# A nanobody against a DUF669 domain-containing protein

A tyrosine sits on a helix of the DUF669 domain-containing protein from Eubacteriales, among leucine, asparagine, arginine and serine side chains. That helix and its neighboring loops and strands form the site for the nanobody examined here. All structures and outcomes below are model predictions, and none has been checked by experiment.

Target: MDNMKEMRNKVQDGKYDLTLEVAESAYFNTYDDVDTKSGEDLVRNYLRSNSDDACFNDIKINYNKNRHTVRVTAELNYSGNEHKDYSNRGRLM

Starting nanobody: QVQLVESGGGLVQAGGSLRLSCAASGSISRFFQVGWYRQAPGKQRELVAAINIFGKLKYADSVKGRFTLSRDNAKNTVYLQMNSLKPEDTAVYYCNVFGRGEYWGQGTQVTVSS

Computed backbone of the complex, before any changes:
């Protein structure tokens, strides 16, 4: 059962666009609303779960009832951090 | 609001096995992640094993193939099966949940002797 799809697109050194597409059943098991606050919490928890200390901003969240998914996007910033290049190591999990 | 109680720690010889249990006073299935951390003297607390709401299992590299995390949501209980134990596994093991608040158990000591 694949409850989440993740994608990171490198924008430039130290900056990525994150997309999380979450099955509605998994999202609503934990979060009650589709709003920016819940999207921020989801990204924060996702990053912590991956031991990822990126800063994030520009949260956008959308519920697609036809696809039964909640999609969250964020800009990740690693500037000033000692981070592994995500593209060279693959997923952190 | 949720209480976590660990059990199953103790003294064991190298090569032995232990099974840790974490009983929760309420539902743990709504938390973003449930898992086990450990802390040895003089070291930082480290993740041992976890499962998140997406069903993704994670293990520290040092325990892969030897430790198995499982859970029983009906009993609000998380388990850590620890096989082929090494002296390096000696630590206090903590149950943790986060993502709707964060809660820690009191910890259970695991000591592996040669």
């Amino acid at each position: 059962m694949d409850n989440m799809k993740e994608m990171r697109n490198k924008v430039q050194d130290g900056k990525y666009d994150l997309t999380l597409e979450v099955a509605e059943s998994a999202y609503f098991n934990t979060y009650d609303d589709v709003d920016t606050k819940s999207g921020e919490d989801l990204v924060r928890n996702y990053l912590r779960s991956n031991s990822d200390d990126a800063c994030f901003n520009d949260i956008k969240i959308n519920y697609n009832k036809n696809r039964h998914t909640v999609r969250v996007t964020a800009e990740l910033n690693y500037s000033g951090n000692e981070h592994k290049d995500y593209s060279n190591r693959g997923r952190l999990m | 609001q949720v209480q976590l109680v660990e059990s199953g720690g103790g003294l064991v010889q190298a090569g032995g096995s232990l099974r840790l249990s974490c009983a929760a006073s309420g539902s743990i299935s709504r938390f973003f992640q449930v898992g086990w951390y450990r802390q040895a003297p003089g070291k930082q607390r480290e993740l041992v094993a976890a499962i998140n709401i997406f069903g993704k299992l994670k293990y520290a590299d040092s325990v892969k193939g030897r430790f198995t995390l499982s859970r029983d949501n009906a009993k609000n209980t998380v388990y850590l099966q620890m096989n082929s134990l090494k002296p390096e596994d000696t630590a206090v093991y903590y149950c943790n949940v986060f993502g709707r608040g964060e809660y820690w158990g009191q910890g259970t000591q695991v000591t592996v002797s040669s």

Numbering is sequential along each chain, without an antibody scheme. Initially, binder Phe32 lies against target Leu42, Asn45 and Tyr46, binder Phe54 against target Asn3, Met4 and Val22, and binder Phe98 against target Asn45, Arg48 and Ser49. Each variant is built on and compared with the working design, the best so far. All mutations are in the binder.

1. The variant p.Phe54Tyr/p.Gly99Ser/p.Glu102Gln ranks far worse. It adds a hydroxyl to the CDR2 ring beside target Met4 and Val22, enlarges a CDR3 glycine, and removes the charge that pairs with target Arg48. No reliable binding mode emerges, and the three effects cannot be separated.

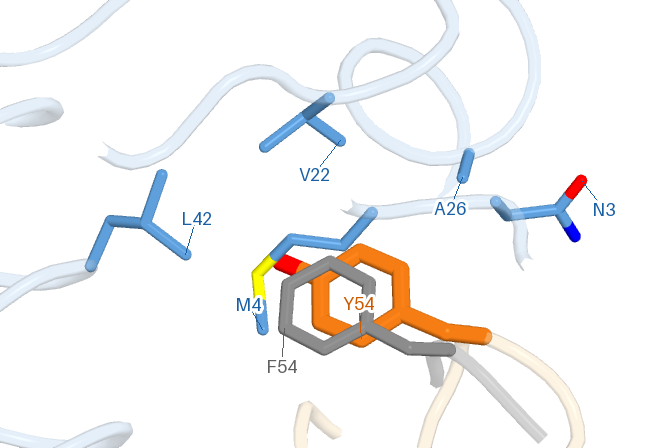
The p.Phe54Tyr site with target Asn3, Met4, Val22, Ala26 and Leu42; close-ups show the old side chain gray, the new one orange and target residues blue. These views use one predicted model apiece and draw its polar contacts as dashes; the text goes by what most predictions agree on, which may be fewer bonds.

2. With p.Ser29His, the ranking is essentially unchanged, and the working design stays. This CDR1 position hydrogen-bonds to target Asn29 through its backbone both before and after, which probably explains the tolerance.

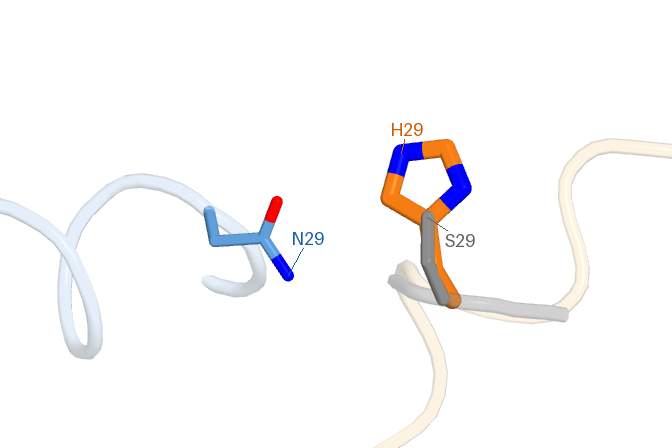
The p.Ser29His site beside target Asn29.

3. The combination p.Ser29His/p.Lys58Asp/p.Phe98Tyr ranks better and becomes the working design. In CDR3, Tyr98 keeps the ring against target Asn45 and Arg48 and adds a hydrogen bond to the Ser49 backbone. In CDR2, Asp58 gives up lysine's bond to that backbone and its contact with target Met93. Binder Lys56 gains a hydrogen bond to target Asn50, and binder Arg100 a salt bridge to target Asp32. His29 was neutral alone, but no single mutation can be credited.

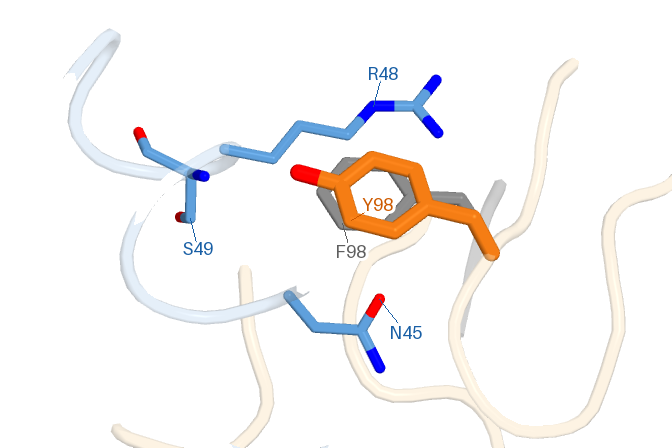
The p.Phe98Tyr site with target Asn45, Arg48 and Ser49.

4. For p.Phe32Thr/p.Phe54Met/p.Gly99Tyr, the prediction is strong destabilization of the complex. Two rings leave largely nonpolar target surfaces, around Leu42 and around Met4, while a bulky one replaces the glycine near target Asn45. Any of these could explain why the model cannot place the binder with certainty.

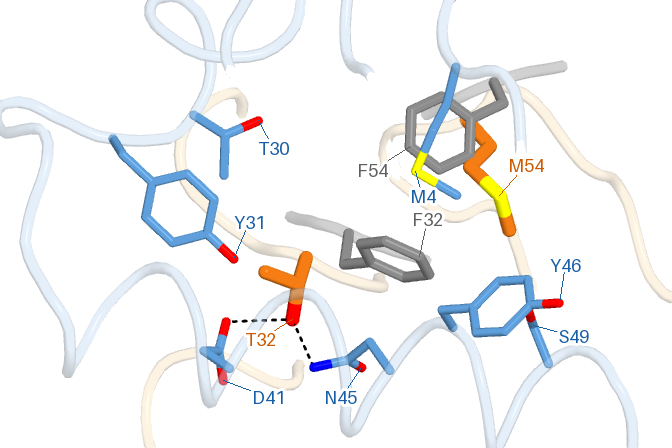
The p.Phe32Thr/p.Phe54Met sites with target Met4, Tyr31, Asn45, Tyr46 and nearby residues.

5. The mutation p.Tyr98Trp ranks about level and is not kept. The indole covers target Asn45, Arg48 and Ser49 without tyrosine's hydrogen bond, and the binder shifts, rearranging its CDR1 contacts. A broad aromatic face may matter more here than the hydroxyl.

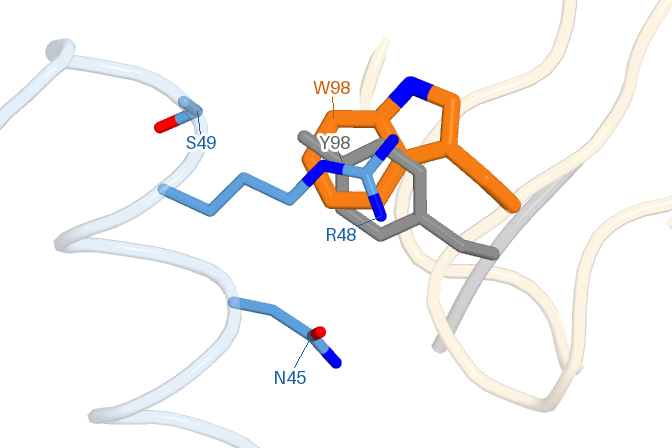
The p.Tyr98Trp site with target Asn45, Arg48 and Ser49.

6. Introducing p.Gly55Asp gives a worse rank. The CDR2 glycine has no lasting target contact, whereas aspartate hydrogen-bonds to target Asn3. However, binder Arg30 loses its hydrogen bonds to target Asn29 and Thr30, and binder Lys56 its bond to target Asn50. The new bond apparently fails to repay the disturbance.

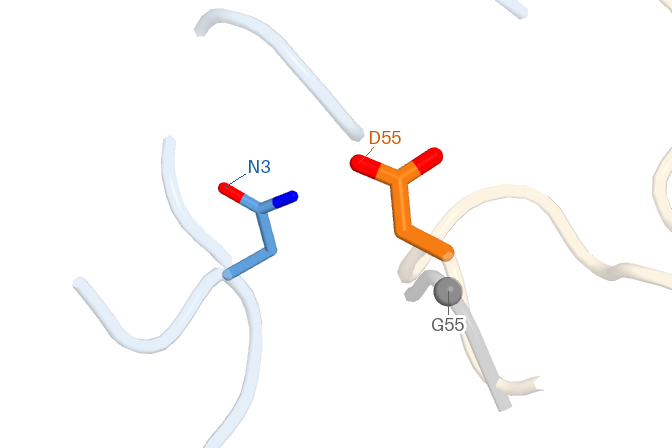
The p.Gly55Asp site beside target Asn3.

7. With p.Arg100His, the design ranks far worse. In CDR3, histidine keeps the hydrogen bond to the target Thr30 backbone and touches Tyr31, but loses arginine's salt bridge to Asp32. Binder Arg30 also loses hydrogen bonds. In this pose, a long cation seems to suit the target's acidic loop.

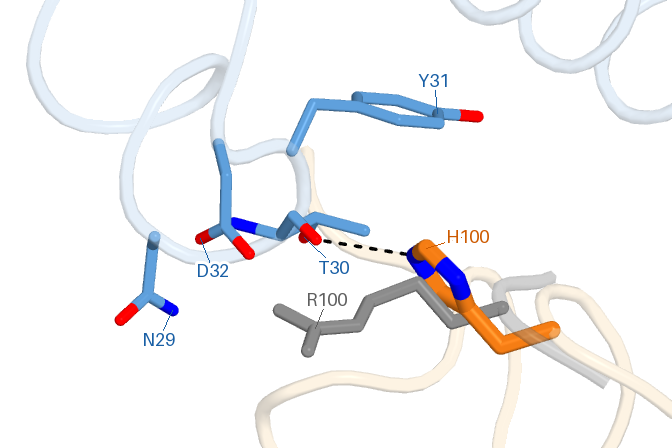
The p.Arg100His site with target Asn29, Thr30, Tyr31 and Asp32.

8. The CDR1 mutation p.Gln33Glu is predicted to destabilize the complex greatly. Glutamate retains the hydrogen bond to target Ser49 and even adds a salt bridge to target Arg91, while binder Arg30, Phe54 and Arg100 each lose contact elsewhere. Those losses, or the cost of shielding a carboxylate from water, may outweigh the ion pair.

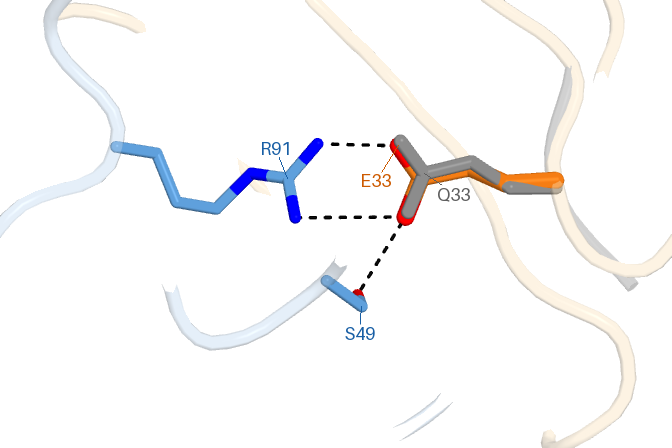
The p.Gln33Glu site with target Ser49 and Arg91.

9. The variant p.Arg30Asn/p.Tyr98Glu/p.Arg100Ser ranks much worse. It removes both arginines that pair with target Asp32 and replaces the ring against target Asn45 and Arg48 with an acid. No dependable pose remains, and the blame cannot be apportioned.

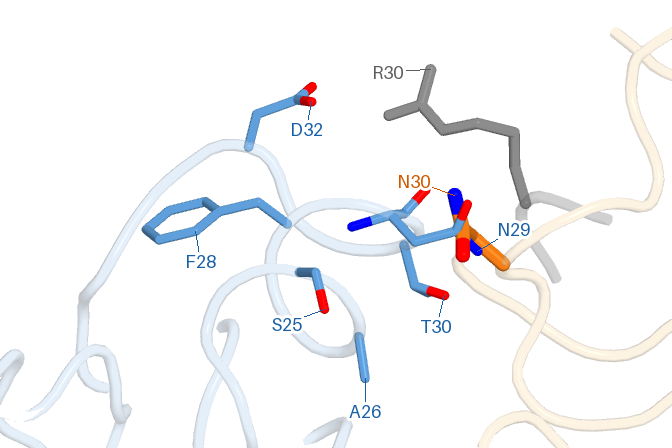
The p.Arg30Asn site, laid onto the earlier design's pose, with target Asn29, Thr30, Asp32 and nearby residues.

10. A large drop in rank follows p.Arg30Lys/p.Phe54Leu/p.Tyr98Arg. In a shifted pose, Lys30 keeps the salt bridge to target Asp32 but not arginine's hydrogen bonds, and Leu54 meets target Met4, Val22, Leu42 and Tyr46. Arg98 hydrogen-bonds to target Asn45, Ser49 and Met93, yet brings a positive charge close to Arg48. Repulsion is one plausible contributor.

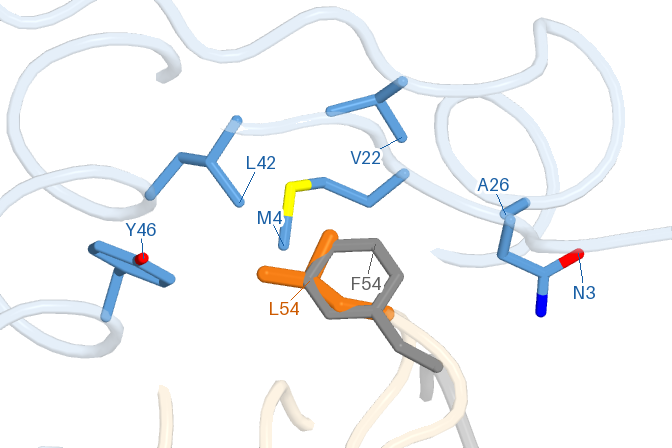
The p.Phe54Leu site with target Met4, Val22, Leu42, Tyr46 and nearby residues.

11. The set p.Phe32Tyr/p.Phe54Met/p.Tyr98Trp ranks far worse, and its docking becomes uncertain. Trp98 was tolerated alone, so suspicion falls on the added hydroxyl near target Leu42 and Tyr46, the lost ring beside target Met4 and Val22, or their combination.

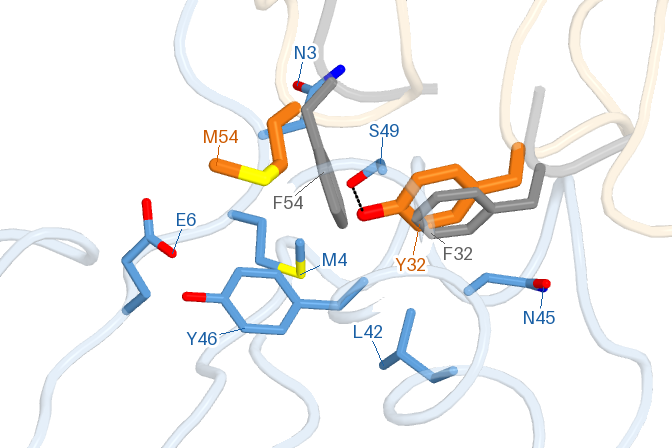
The p.Phe32Tyr/p.Phe54Met sites with target Met4, Leu42, Asn45, Tyr46 and nearby residues.

12. The mutation p.Gly101Ala is predicted to stabilize the complex and is carried forward. Neither residue holds a steady contact with the target. The binder shifts, with its Ile53 meeting target Thr30 and its His29 taking over a backbone hydrogen bond to Thr30 from Arg30. Similar changes brought no gain in variant 5, so they are an incomplete explanation. Alanine may restrict CDR3 to a useful shape.

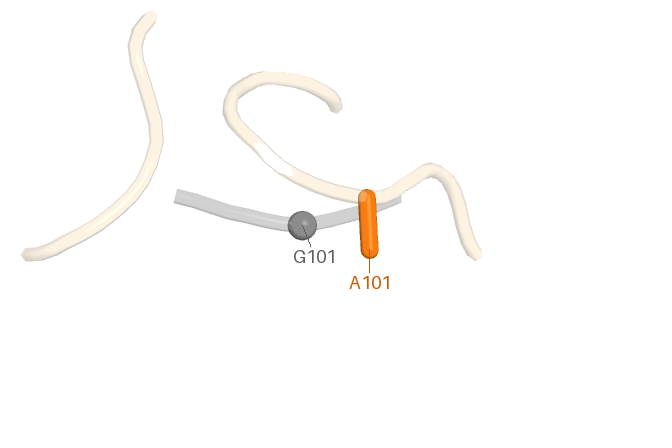
The p.Gly101Ala site, with no target residue close enough to be drawn.

13. With p.Gly99Glu, the rank falls steeply. Glycine only grazes target Asp41 and Asn45, and with glutamate the model finds no trustworthy arrangement. Every variant replacing this glycine has fared likewise, suggesting limited room or a backbone shape that needs it. Repulsion from Asp41 could add to the cost here.

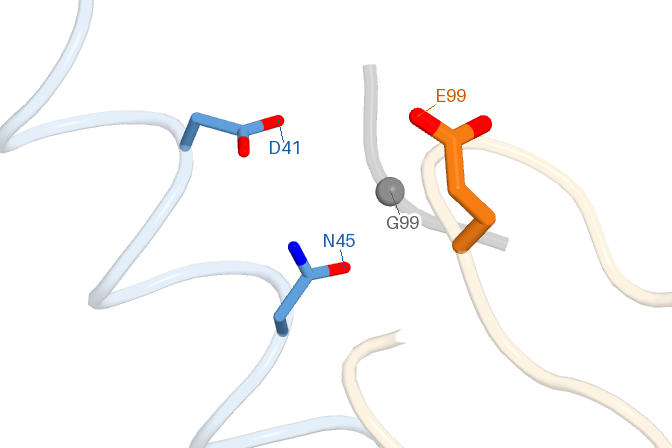
The p.Gly99Glu site with target Asp41 and Asn45.

14. The CDR1 mutation p.Phe31His ranks far worse. Both rings merely brush target Thr30, so the contacts do not explain the result. Phenylalanine may instead support the loop that presents binder Phe32.

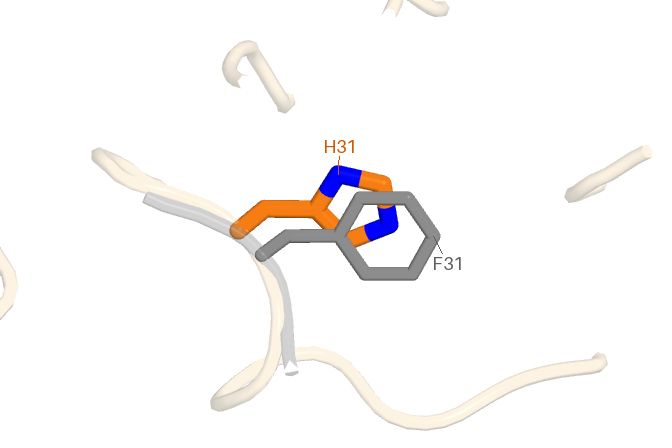
The p.Phe31His site, with no target residue near enough to appear.

15. On its own, p.Phe54Leu ranks worse. Leucine still meets target Met4, Val22 and Tyr46, but loses Leu42 and the backbone hydrogen bond to Asn3. New hydrogen bonds from binder Ile53 and Lys56 do not make up the difference. The larger, flat ring probably fills this hydrophobic patch better.

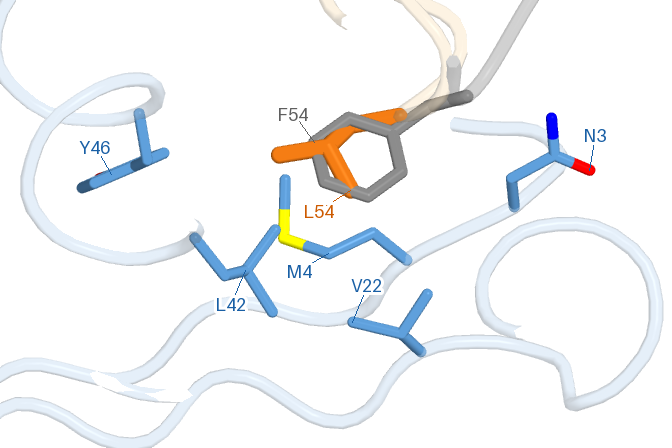
The p.Phe54Leu site with target Asn3, Met4, Val22, Leu42 and Tyr46.

16. The mutation p.Arg100Ile is predicted to destabilize the complex. In the current pose, arginine has left target Asp32. It rests against Tyr31, hydrogen-bonds to Ser38 and uses its own backbone to bond with Asp41. Isoleucine keeps only the backbone bond, and its branched, nonpolar side chain may suit these polar surroundings poorly.

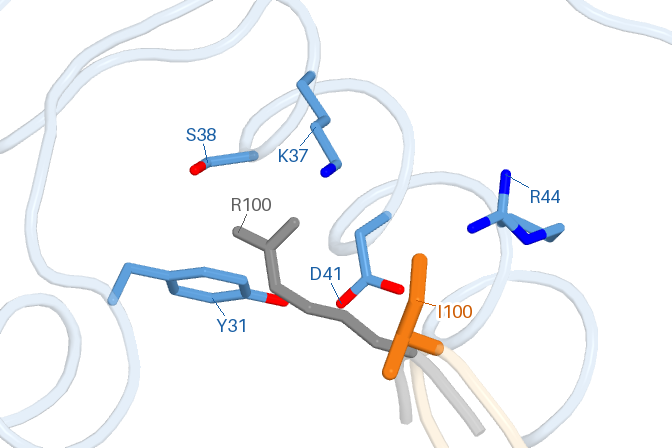
The p.Arg100Ile site with target Tyr31, Lys37, Ser38, Asp41 and Arg44.

17. On this background, p.Arg100His ranks better and joins the working design. Histidine gives up arginine's contacts and only skims target Asp41, so direct interactions do not account for the gain. Unlike in variant 7, the binder carries Ala101 and there is no salt bridge from position 100 to lose, which may explain the reversal.

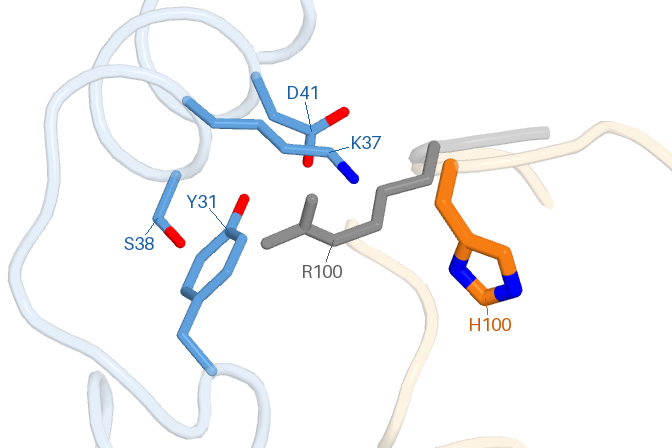
The p.Arg100His site with target Tyr31, Lys37, Ser38 and Asp41.

18. The variant p.Phe32Leu ranks far worse. Phenylalanine lies against target Leu42, Asn45 and Tyr46, and with leucine no convincing complex is modelled. Hydrophobicity alone seems insufficient. Since variants with threonine or tyrosine here also lost their pose, the fit may be specific to the phenyl ring.

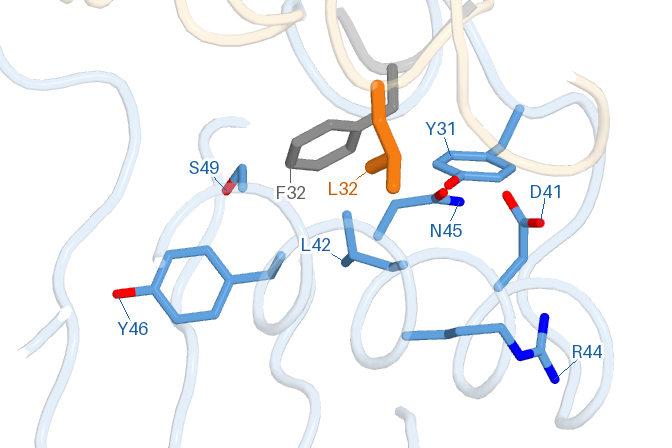
The p.Phe32Leu site, laid onto the earlier design's pose, with target Leu42, Asn45, Tyr46 and nearby residues.

19. For p.Tyr98Leu, the predicted destabilization is large. Leucine reaches target Arg48 and Ser49 but not Asn45, and binder His29 loses its hold on target Asn29 and Thr30. Together with the tolerance of tryptophan, this suggests that the helix surface favors a wide aromatic face.

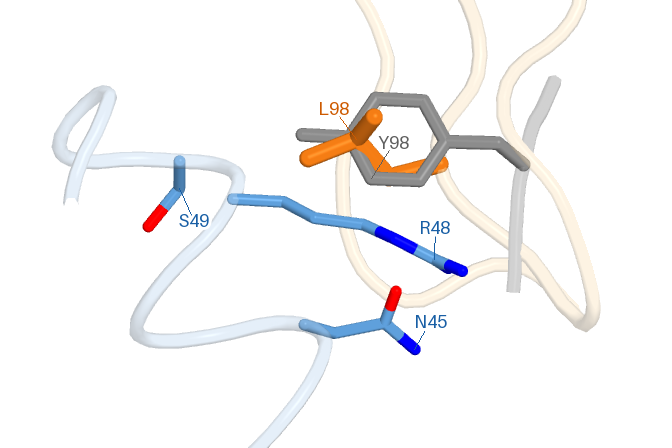
The p.Tyr98Leu site with target Asn45, Arg48 and Ser49.

The best design is variant 17, which carries p.Ser29His/p.Lys58Asp/p.Phe98Tyr/p.Arg100His/p.Gly101Ala. It ranks far better than the start, and its interface is predicted with confidence.

Final nanobody: QVQLVESGGGLVQAGGSLRLSCAASGSIHRFFQVGWYRQAPGKQRELVAAINIFGKLDYADSVKGRFTLSRDNAKNTVYLQMNSLKPEDTAVYYCNVYGHAEYWGQGTQVTVSS

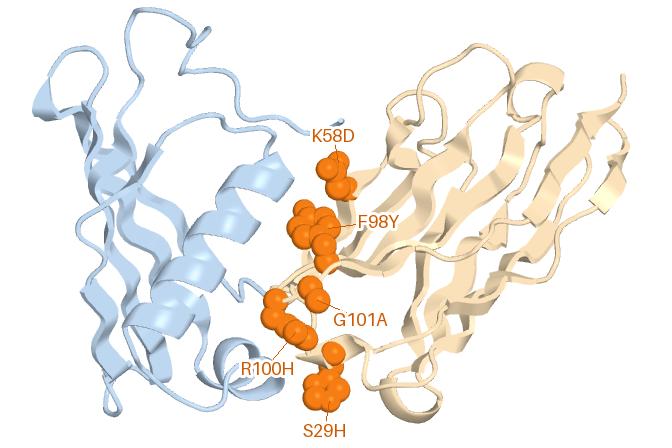
The final complex, with the target pale blue, the binder pale orange and side chains that differ from the start as orange spheres.

For this target, the predictions favor three aromatic anchors on the binder: Phe32 against target Leu42, Asn45 and Tyr46; Phe54 against target Met4, Val22, Leu42 and Tyr46; and tyrosine or tryptophan at 98 across target Asn45, Arg48 and Ser49. Polar contacts surround them. Binder His29 and Arg30 engage target Asn29 and Thr30, and salt bridges join binder Arg30 to target Asp32 and binder Glu102 to target Arg48, although neither bridge is tested alone.

The predictions also favor binder Phe31, Gly99 and Ala101, probably for loop shape or fit, while the preferred side chain at 100 depends on the pose. They disfavor leucine in place of any aromatic anchor and acids at binder positions 33, 55 and 99, even where the acid gains a hydrogen bond or salt bridge.